Interviewer: The target is a bacterial YcfA family protein, or possibly one domain of it, and the binder is a nanobody.

The target's sequence is MIGYKMTAKEIEKILKADGWYFVTAKGSHNQYKHTVKSGKVTVPNHKGDIPIGTVKAILKQAGLK

The starting nanobody is QVQLQESGGGLVQAGDSLRLSCTTSGSFIRIFLSGWFRQAPGEEREFGASINSGGERNYADSVKGRFTISRDNAKNTVYLQMNSLKAEDTAVYYCAALIVSELDDNNIRFYWGQGTQVTVSS

This is the structural model for those sequences.
């Protein structure tokens, strides 16, 4: 699908806008937490587009769905 | 197609207020997060304020207490009330929204408006 591109940088902007903050990197992934929401969000830290299935999983972890 | 259109920018003096609006057009969409970013010349686009579908608001430290984000869901419009403006607030202000198509849940995008200039003179 043309136009369904989302990078790790764009996902980071979304997460920061929703109040998530970077905590640490574990291997090839960055971890984020929220001051009010429980749990954590894990984002791949590689360049390029993130597969849509992974984007959906990240947004679900963040409660943004 | 989905479009975000900002309005309300302009030239004001330090201490003044402005209210920005961002209307999202498009059919069969759900908006999960809306927000405002800003970009001063030669700078990276930085986060300002956001509101999610549950009504939770978030602000950058630099604007907390002076800016207020709000939303009118019937009009698909978000507002940024900017009070006690400072020269440092001079920037192009972009609205952004995380939008999912009701017709194709693989159509998830972070959309940007074209920007509206806010200039605060001392």
């Amino acid at each position: 699908m043309i136009g369904y591109k989302m990078t790790a940088k764009e996902i980071e902007k979304i997460l920061k806008a929703d109040g998530w903050y970077f905590v640490t990197a574990k291997g090839s992934h960055n971890q984020y937490k929220h001051t009010v929401k429980s749990g954590k969000v894990t984002v791949p830290n590689h360049k390029g587009d993130i597969p849509i299935g992974t984007v959906k999983a990240i947004l679900k972890q963040a409660g943004l769905k | 197609q989905v479009q975000l259109q900002e309005s309300g920018g302009g030239l004001v003096q330090a201490g003044d207020s402005l209210r920005l609006s961002c209307t999202t057009s498009g059919s069969f969409i759900r908006i999960f997060l809306s927000g405002w970013f800003r970009q001063a010349p030669g700078e990276e686009r930085e986060f300002g304020a956001s509101i999610n579908s549950g009504g939770e608001r978030n602000y950058a430290d630099s604007v907390k207490g002076r800016f207020t984000i709000s939303r009118d869901n019937a009009k698909n419009t978000v507002y940024l009330q900017m009070n006690s403006l400072k020269a440092e607030d001079t920037a192009v202000y972009y609205c952004a929204a995380l939008i999912v198509s009701e017709l194709d849940d693989n159509n998830i995008r972070f959309y940007w408006g074209q920007g509206t200039q806010v200039t605060v003179s001392s």

Where is the site?

Designer: It spans the target's helical residues I14, K16, A17, D18, I52, K56 and L59, with loop residues including Y4, M6, K37, L64 and K65. Both chains are numbered sequentially, without an antibody scheme. Every structure and binding effect here is computed, and none is measured.

Interviewer: What does N106D, in the binder's CDR3, do to affinity?

Designer: Nothing meaningful is predicted, so N106 stays. It rests against the target's I52 and hydrogen-bonds to K56. Aspartate keeps the first contact and turns the second into a salt bridge, but the charge apparently adds little.

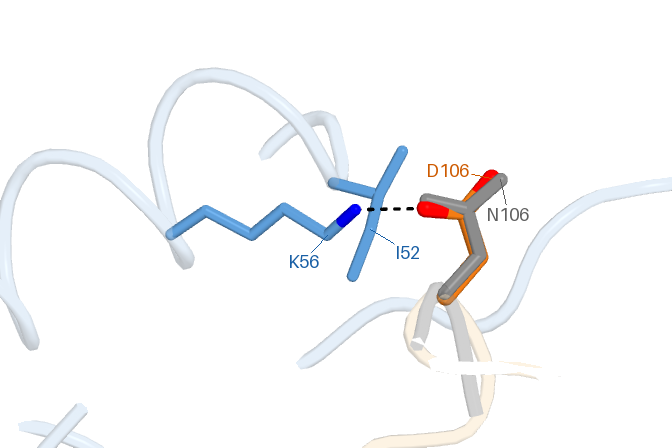
N106D beside target I52 and K56, with the old side chain gray, the new one orange and target residues blue. Each close-up shows one of several predicted models, with close polar atoms joined by dashes; the text goes by what most predictions agree on, which may be fewer bonds.

Interviewer: Would L98F, also in CDR3, outcompete the starting design?

Designer: No, it is predicted to lose badly. Leucine nestles against the target's I14 and L59, whereas the mutant has no reliable docked arrangement. A rigid ring may not fit there.

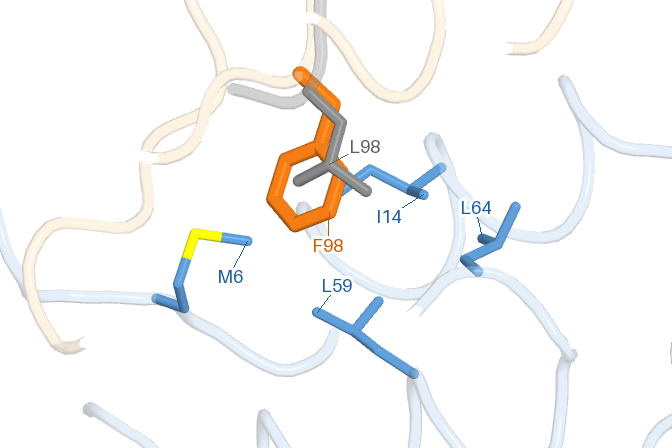
L98F with target M6, I14, L59 and L64.

Interviewer: Characterise the outcome of L98S.

Designer: Modelled binding is severely impaired, with no trustworthy placement. Small, polar serine probably cannot cover the target's I14 and L59 as leucine does.

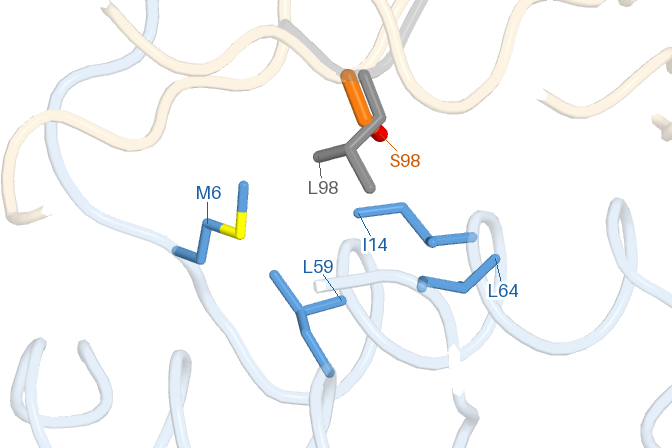
L98S with target M6, I14, L59 and L64.

Interviewer: True or false: S50R, in CDR2, strengthens binding.

Designer: False; predicted binding is far weaker. Serine lies against the target's A17 and hydrogen-bonds to its backbone. The mutant cannot be docked convincingly, perhaps because so close an approach leaves no room for arginine.

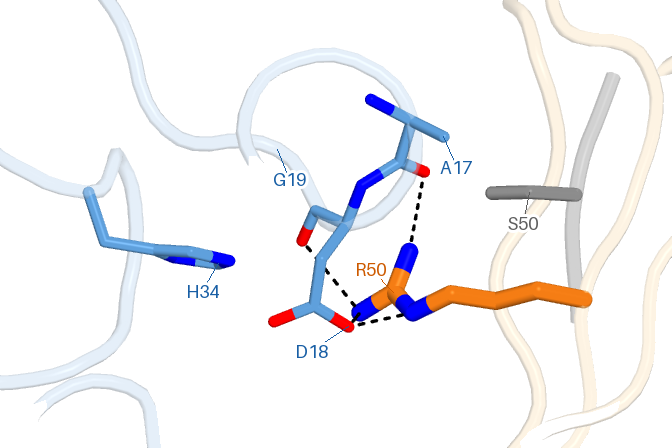
S50R with target A17, D18, G19 and H34.

Interviewer: What does L98R do to affinity?

Designer: It lowers predicted affinity sharply, leaving the binding mode uncertain. Arginine would bring a charge to the target's oily I14 and L59, which is likely costly.

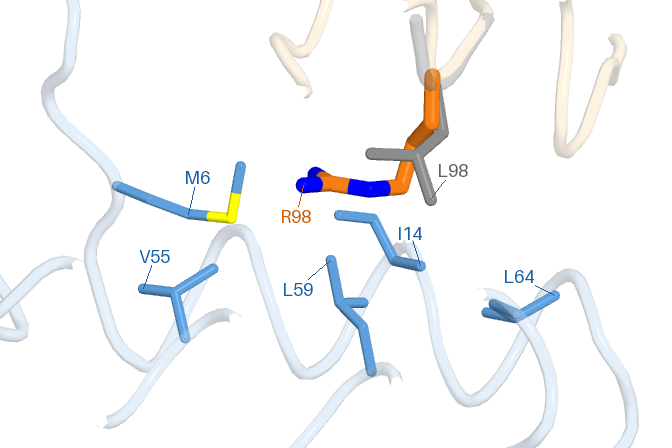
L98R laid onto the earlier design's pose, with target M6, I14, V55, L59 and L64.

Interviewer: Would F110W, in CDR3, outcompete the starting design?

Designer: Yes, plausibly; it is predicted to bind better and becomes the best design so far. Both rings lean on the target's I14, and the larger one may shift the fit. The binder's E56 gains a salt bridge to target K37 and its N58 meets target D18, while its W112 leaves target K13.

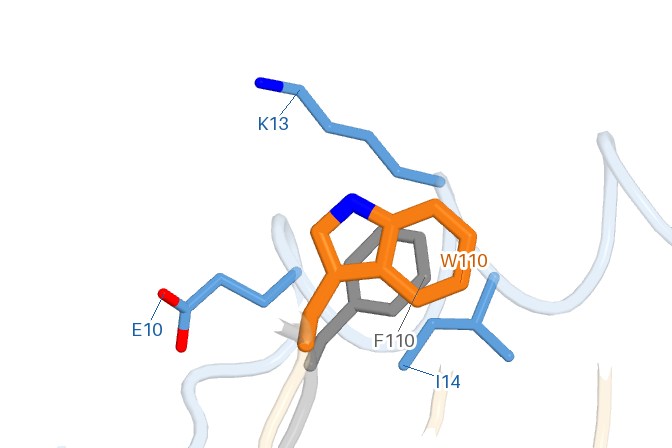
F110W with target E10, K13 and I14.

Interviewer: Characterise the outcome of N52R, in CDR2.

Designer: Predicted binding is unchanged, so N52 stays. Asparagine hydrogen-bonds to the target's D18. Arginine forms a salt bridge there, hydrogen-bonds to the backbone of A62 and G63, and touches L64. However, it nears the target's positive K37, and the binder's L33 and N58 lose contact with D18, so the effects may cancel.

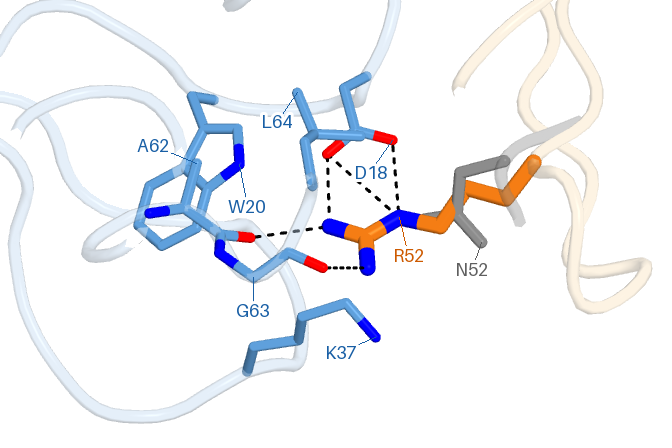
N52R with target D18, K37, A62, G63 and L64.

Interviewer: True or false: S50L with I108Y, in CDR3, strengthens binding.

Designer: False; the pair is predicted to bind far worse, with no dependable pose. Serine had hydrogen-bonded to the target's A17 backbone, and isoleucine lay against K56 and L59. Both replacements add bulk, and either could be responsible.

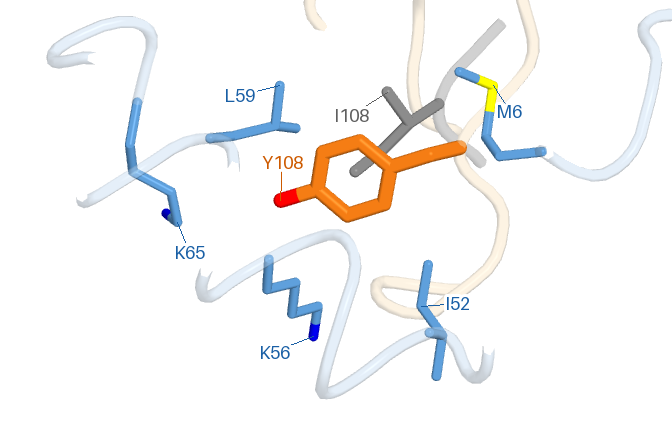
I108Y with target M6, I52, K56, L59 and K65.

Interviewer: What does N52Y do to affinity?

Designer: Predicted affinity falls steeply, and the docking is unresolved. Since arginine is tolerated, size alone is an unlikely cause. The stiff ring may be unable to engage the target's D18 as asparagine and arginine do.

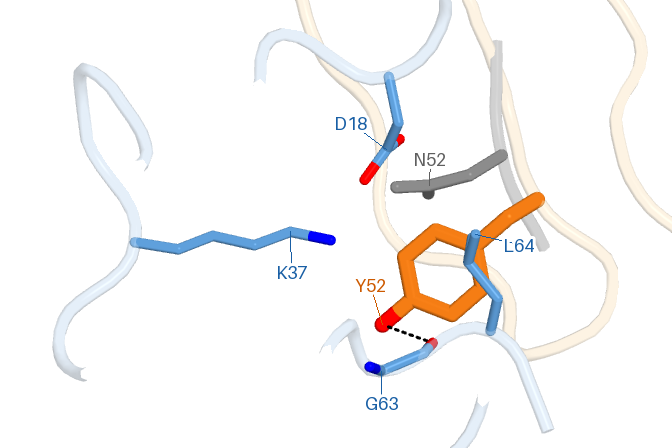
N52Y with target D18, K37, G63 and L64.

Interviewer: Would N106V outcompete the best design so far?

Designer: No, it is expected to lose heavily. Valine only grazes the target's Y4 and I52, and cannot hydrogen-bond to K56. Despite small contact gains elsewhere, the position seems to need a polar partner for that lysine, as asparagine and aspartate both provide.

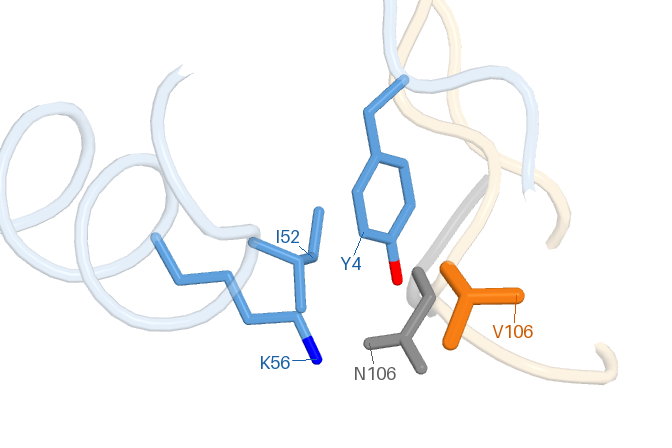
N106V with target Y4, I52 and K56.

Interviewer: Characterise the outcome of I108R.

Designer: Computed binding is greatly impaired, and no credible complex emerges. Isoleucine lies along the target's K56 and L59, so arginine probably spoils hydrophobic packing while bringing like charges together.

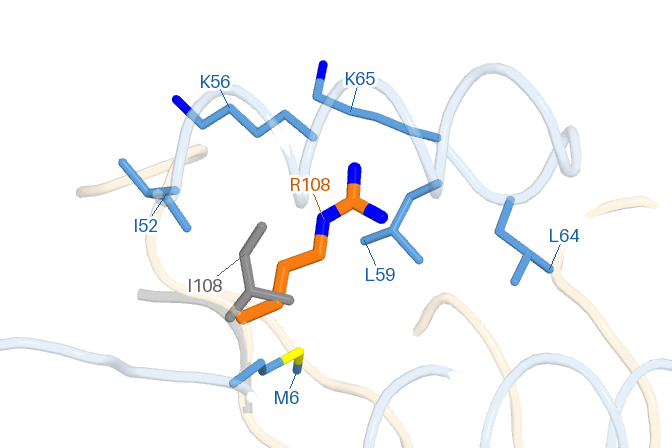
I108R laid onto the earlier design's pose, with target M6, I52, K56, L59, L64 and K65.

Interviewer: True or false: N58L, in CDR2, strengthens binding.

Designer: False; predicted binding gets weaker. Asparagine hydrogen-bonds to the target's A17 backbone and touches D18, while leucine merely brushes K16 through G19. The binder's E56 also loses its salt bridge to target K37. Extra packing by the binder's L33 and L98 apparently cannot compensate.

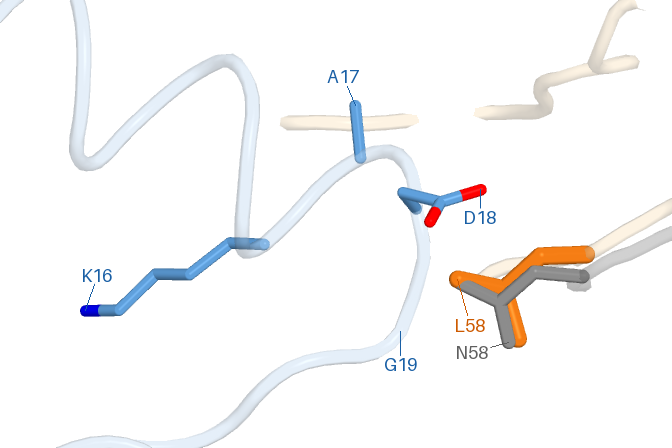
N58L with target K16, A17, D18 and G19.

Interviewer: What do R57L in CDR2 and V100D in CDR3 do to affinity together?

Designer: They raise predicted affinity, and both join F110W in the best design so far. Neither position steadily touches the target before or after, so direct contacts do not explain it, and neither change can be credited alone. Elsewhere, the binder's L98 reaches target M6, its D105 settles against K56, and its R30 nears the like-charged K65. A more negative binder might suit this lysine-rich site.

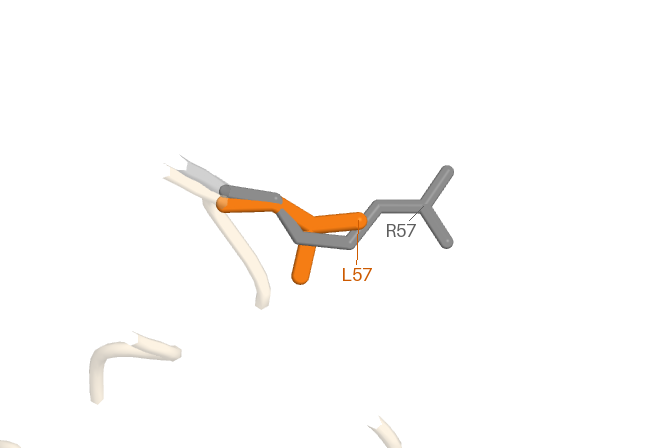
R57L, with no target residue close enough to draw.

Interviewer: Would R109K, in CDR3, outcompete that design?

Designer: No, it would plausibly lose, as predicted binding is weaker. Arginine rests against the target's Y4, whereas lysine meets G3 instead. The charge is the same, so arginine's broad, flat tip may be what suits the tyrosine.

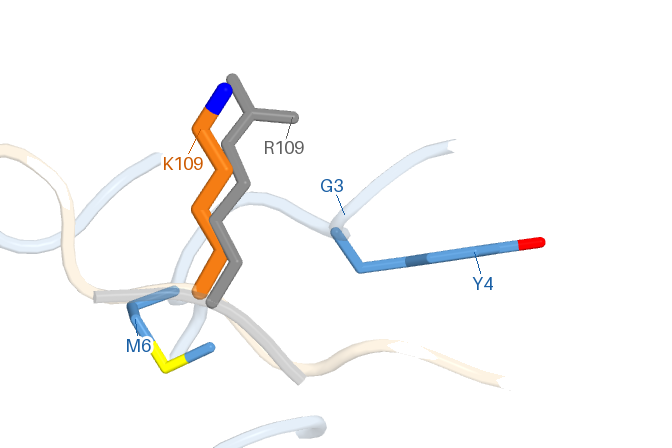
R109K with target G3, Y4 and M6.

Interviewer: Characterise the outcome of L98I.

Designer: Predicted binding is badly impaired, with no settled pose. Leucine by now contacts the target's M6, I14 and L59. Isoleucine is just as large and oily but branches nearer the backbone, suggesting that shape matters as well as hydrophobicity.

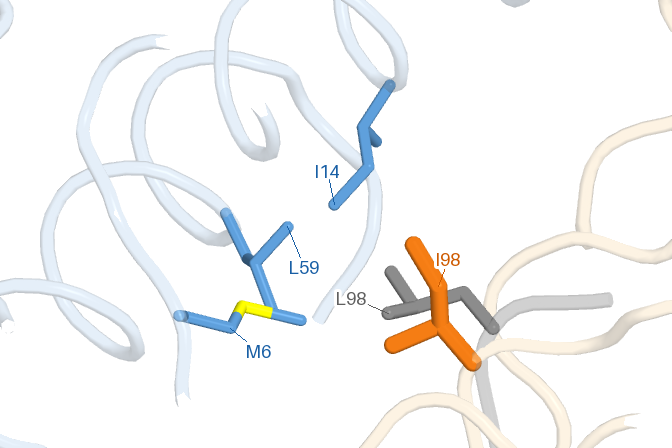
L98I with target M6, I14 and L59.

Interviewer: True or false: F32L, in CDR1, strengthens binding.

Designer: True; predicted binding improves, and this becomes the best design so far. Phenylalanine touches the target's L64 and K65, and leucine only K65. The binder's D100 now forms a salt bridge with K65 and its N106 regains target I52, though its L98 loses M6. The smaller side chain may make room for that charge pair.

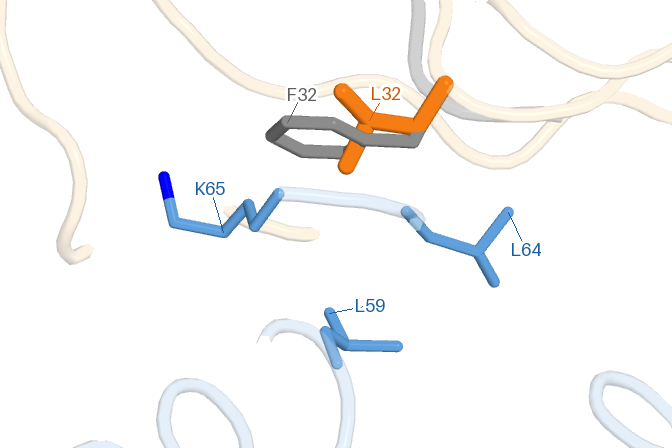
F32L with target L59, L64 and K65.

Interviewer: What does N58K with D105Y, in CDR3, do to affinity?

Designer: It drops sharply in the prediction, and the binder's placement becomes unreliable. The pair removes the asparagine that hydrogen-bonds to the target's A17 backbone and the aspartate that salt-bridges to K56. Either loss could matter.

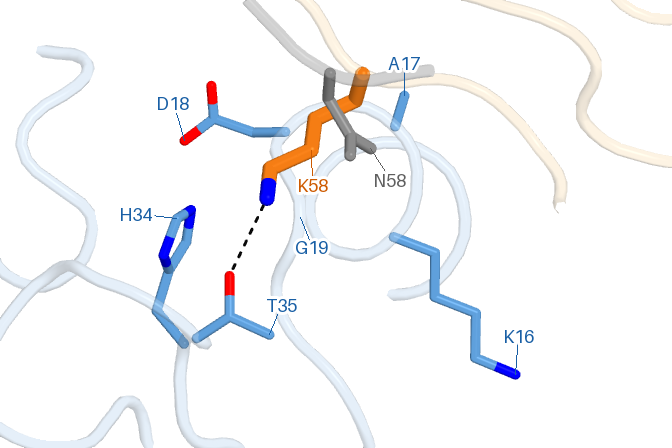
N58K with target K16, A17, D18, G19, H34 and T35.

Interviewer: Would R30Y, in CDR1, outcompete the best design so far?

Designer: No, it is predicted to fall far behind. Arginine sits near the target's positive K65, and tyrosine makes no lasting contact. Removing a repulsion ought to help, so the contacts leave this unexplained.

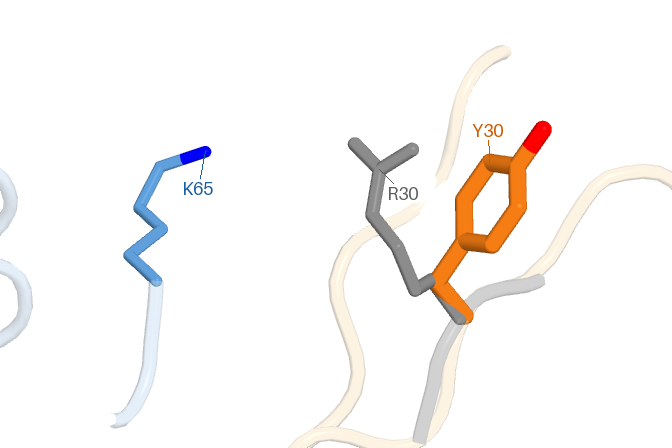
R30Y with target K65.

Interviewer: Characterise the outcome of S53R, in CDR2.

Designer: Modelled binding is essentially unchanged, so S53 stays. Both side chains only skim the target's L64, which suggests a peripheral position.

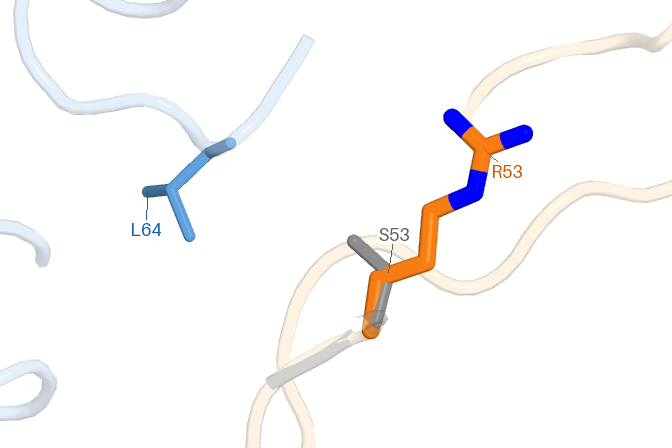
S53R with target L64.

Interviewer: Which design is best overall?

Designer: The one carrying F32L, R57L, V100D and F110W. It has a confidently modelled interface and is predicted to bind far better than the start.

Its sequence is QVQLQESGGGLVQAGDSLRLSCTTSGSFIRILLSGWFRQAPGEEREFGASINSGGELNYADSVKGRFTISRDNAKNTVYLQMNSLKAEDTAVYYCAALIDSELDDNNIRWYWGQGTQVTVSS

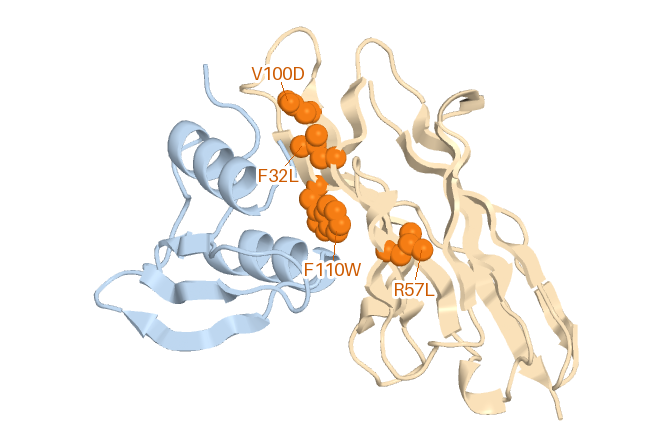
The final complex, with the target pale blue, the binder pale orange and side chains that differ from the start as orange spheres.

Interviewer: So what does this target want from a binder?

Designer: The predictions favor a closely fitted hydrophobic centre: the binder's L98 against target I14 and L59, I108 against I52, K56 and L59, and tryptophan at 110 against I14.

Around it, they favor polar partners. The binder's small S50 and its N58 hydrogen-bond to the target's A17 backbone, and asparagine or arginine at 52 engages D18. Target K56 takes the binder's D105 and asparagine or aspartate at 106. The binder's E56 pairs with target K37, and its D100 with K65, where leucine at 32 does better than phenylalanine. Arginine suits position 109, against target Y4, and is worth keeping at 30 for unclear reasons.

The predictions argue against reshaping L98, putting positive charge in the hydrophobic centre, crowding position 50, or trading the hydrogen bonds at 52, 58 and 106 for oily or aromatic side chains. An added salt bridge alone does not guarantee a predicted gain.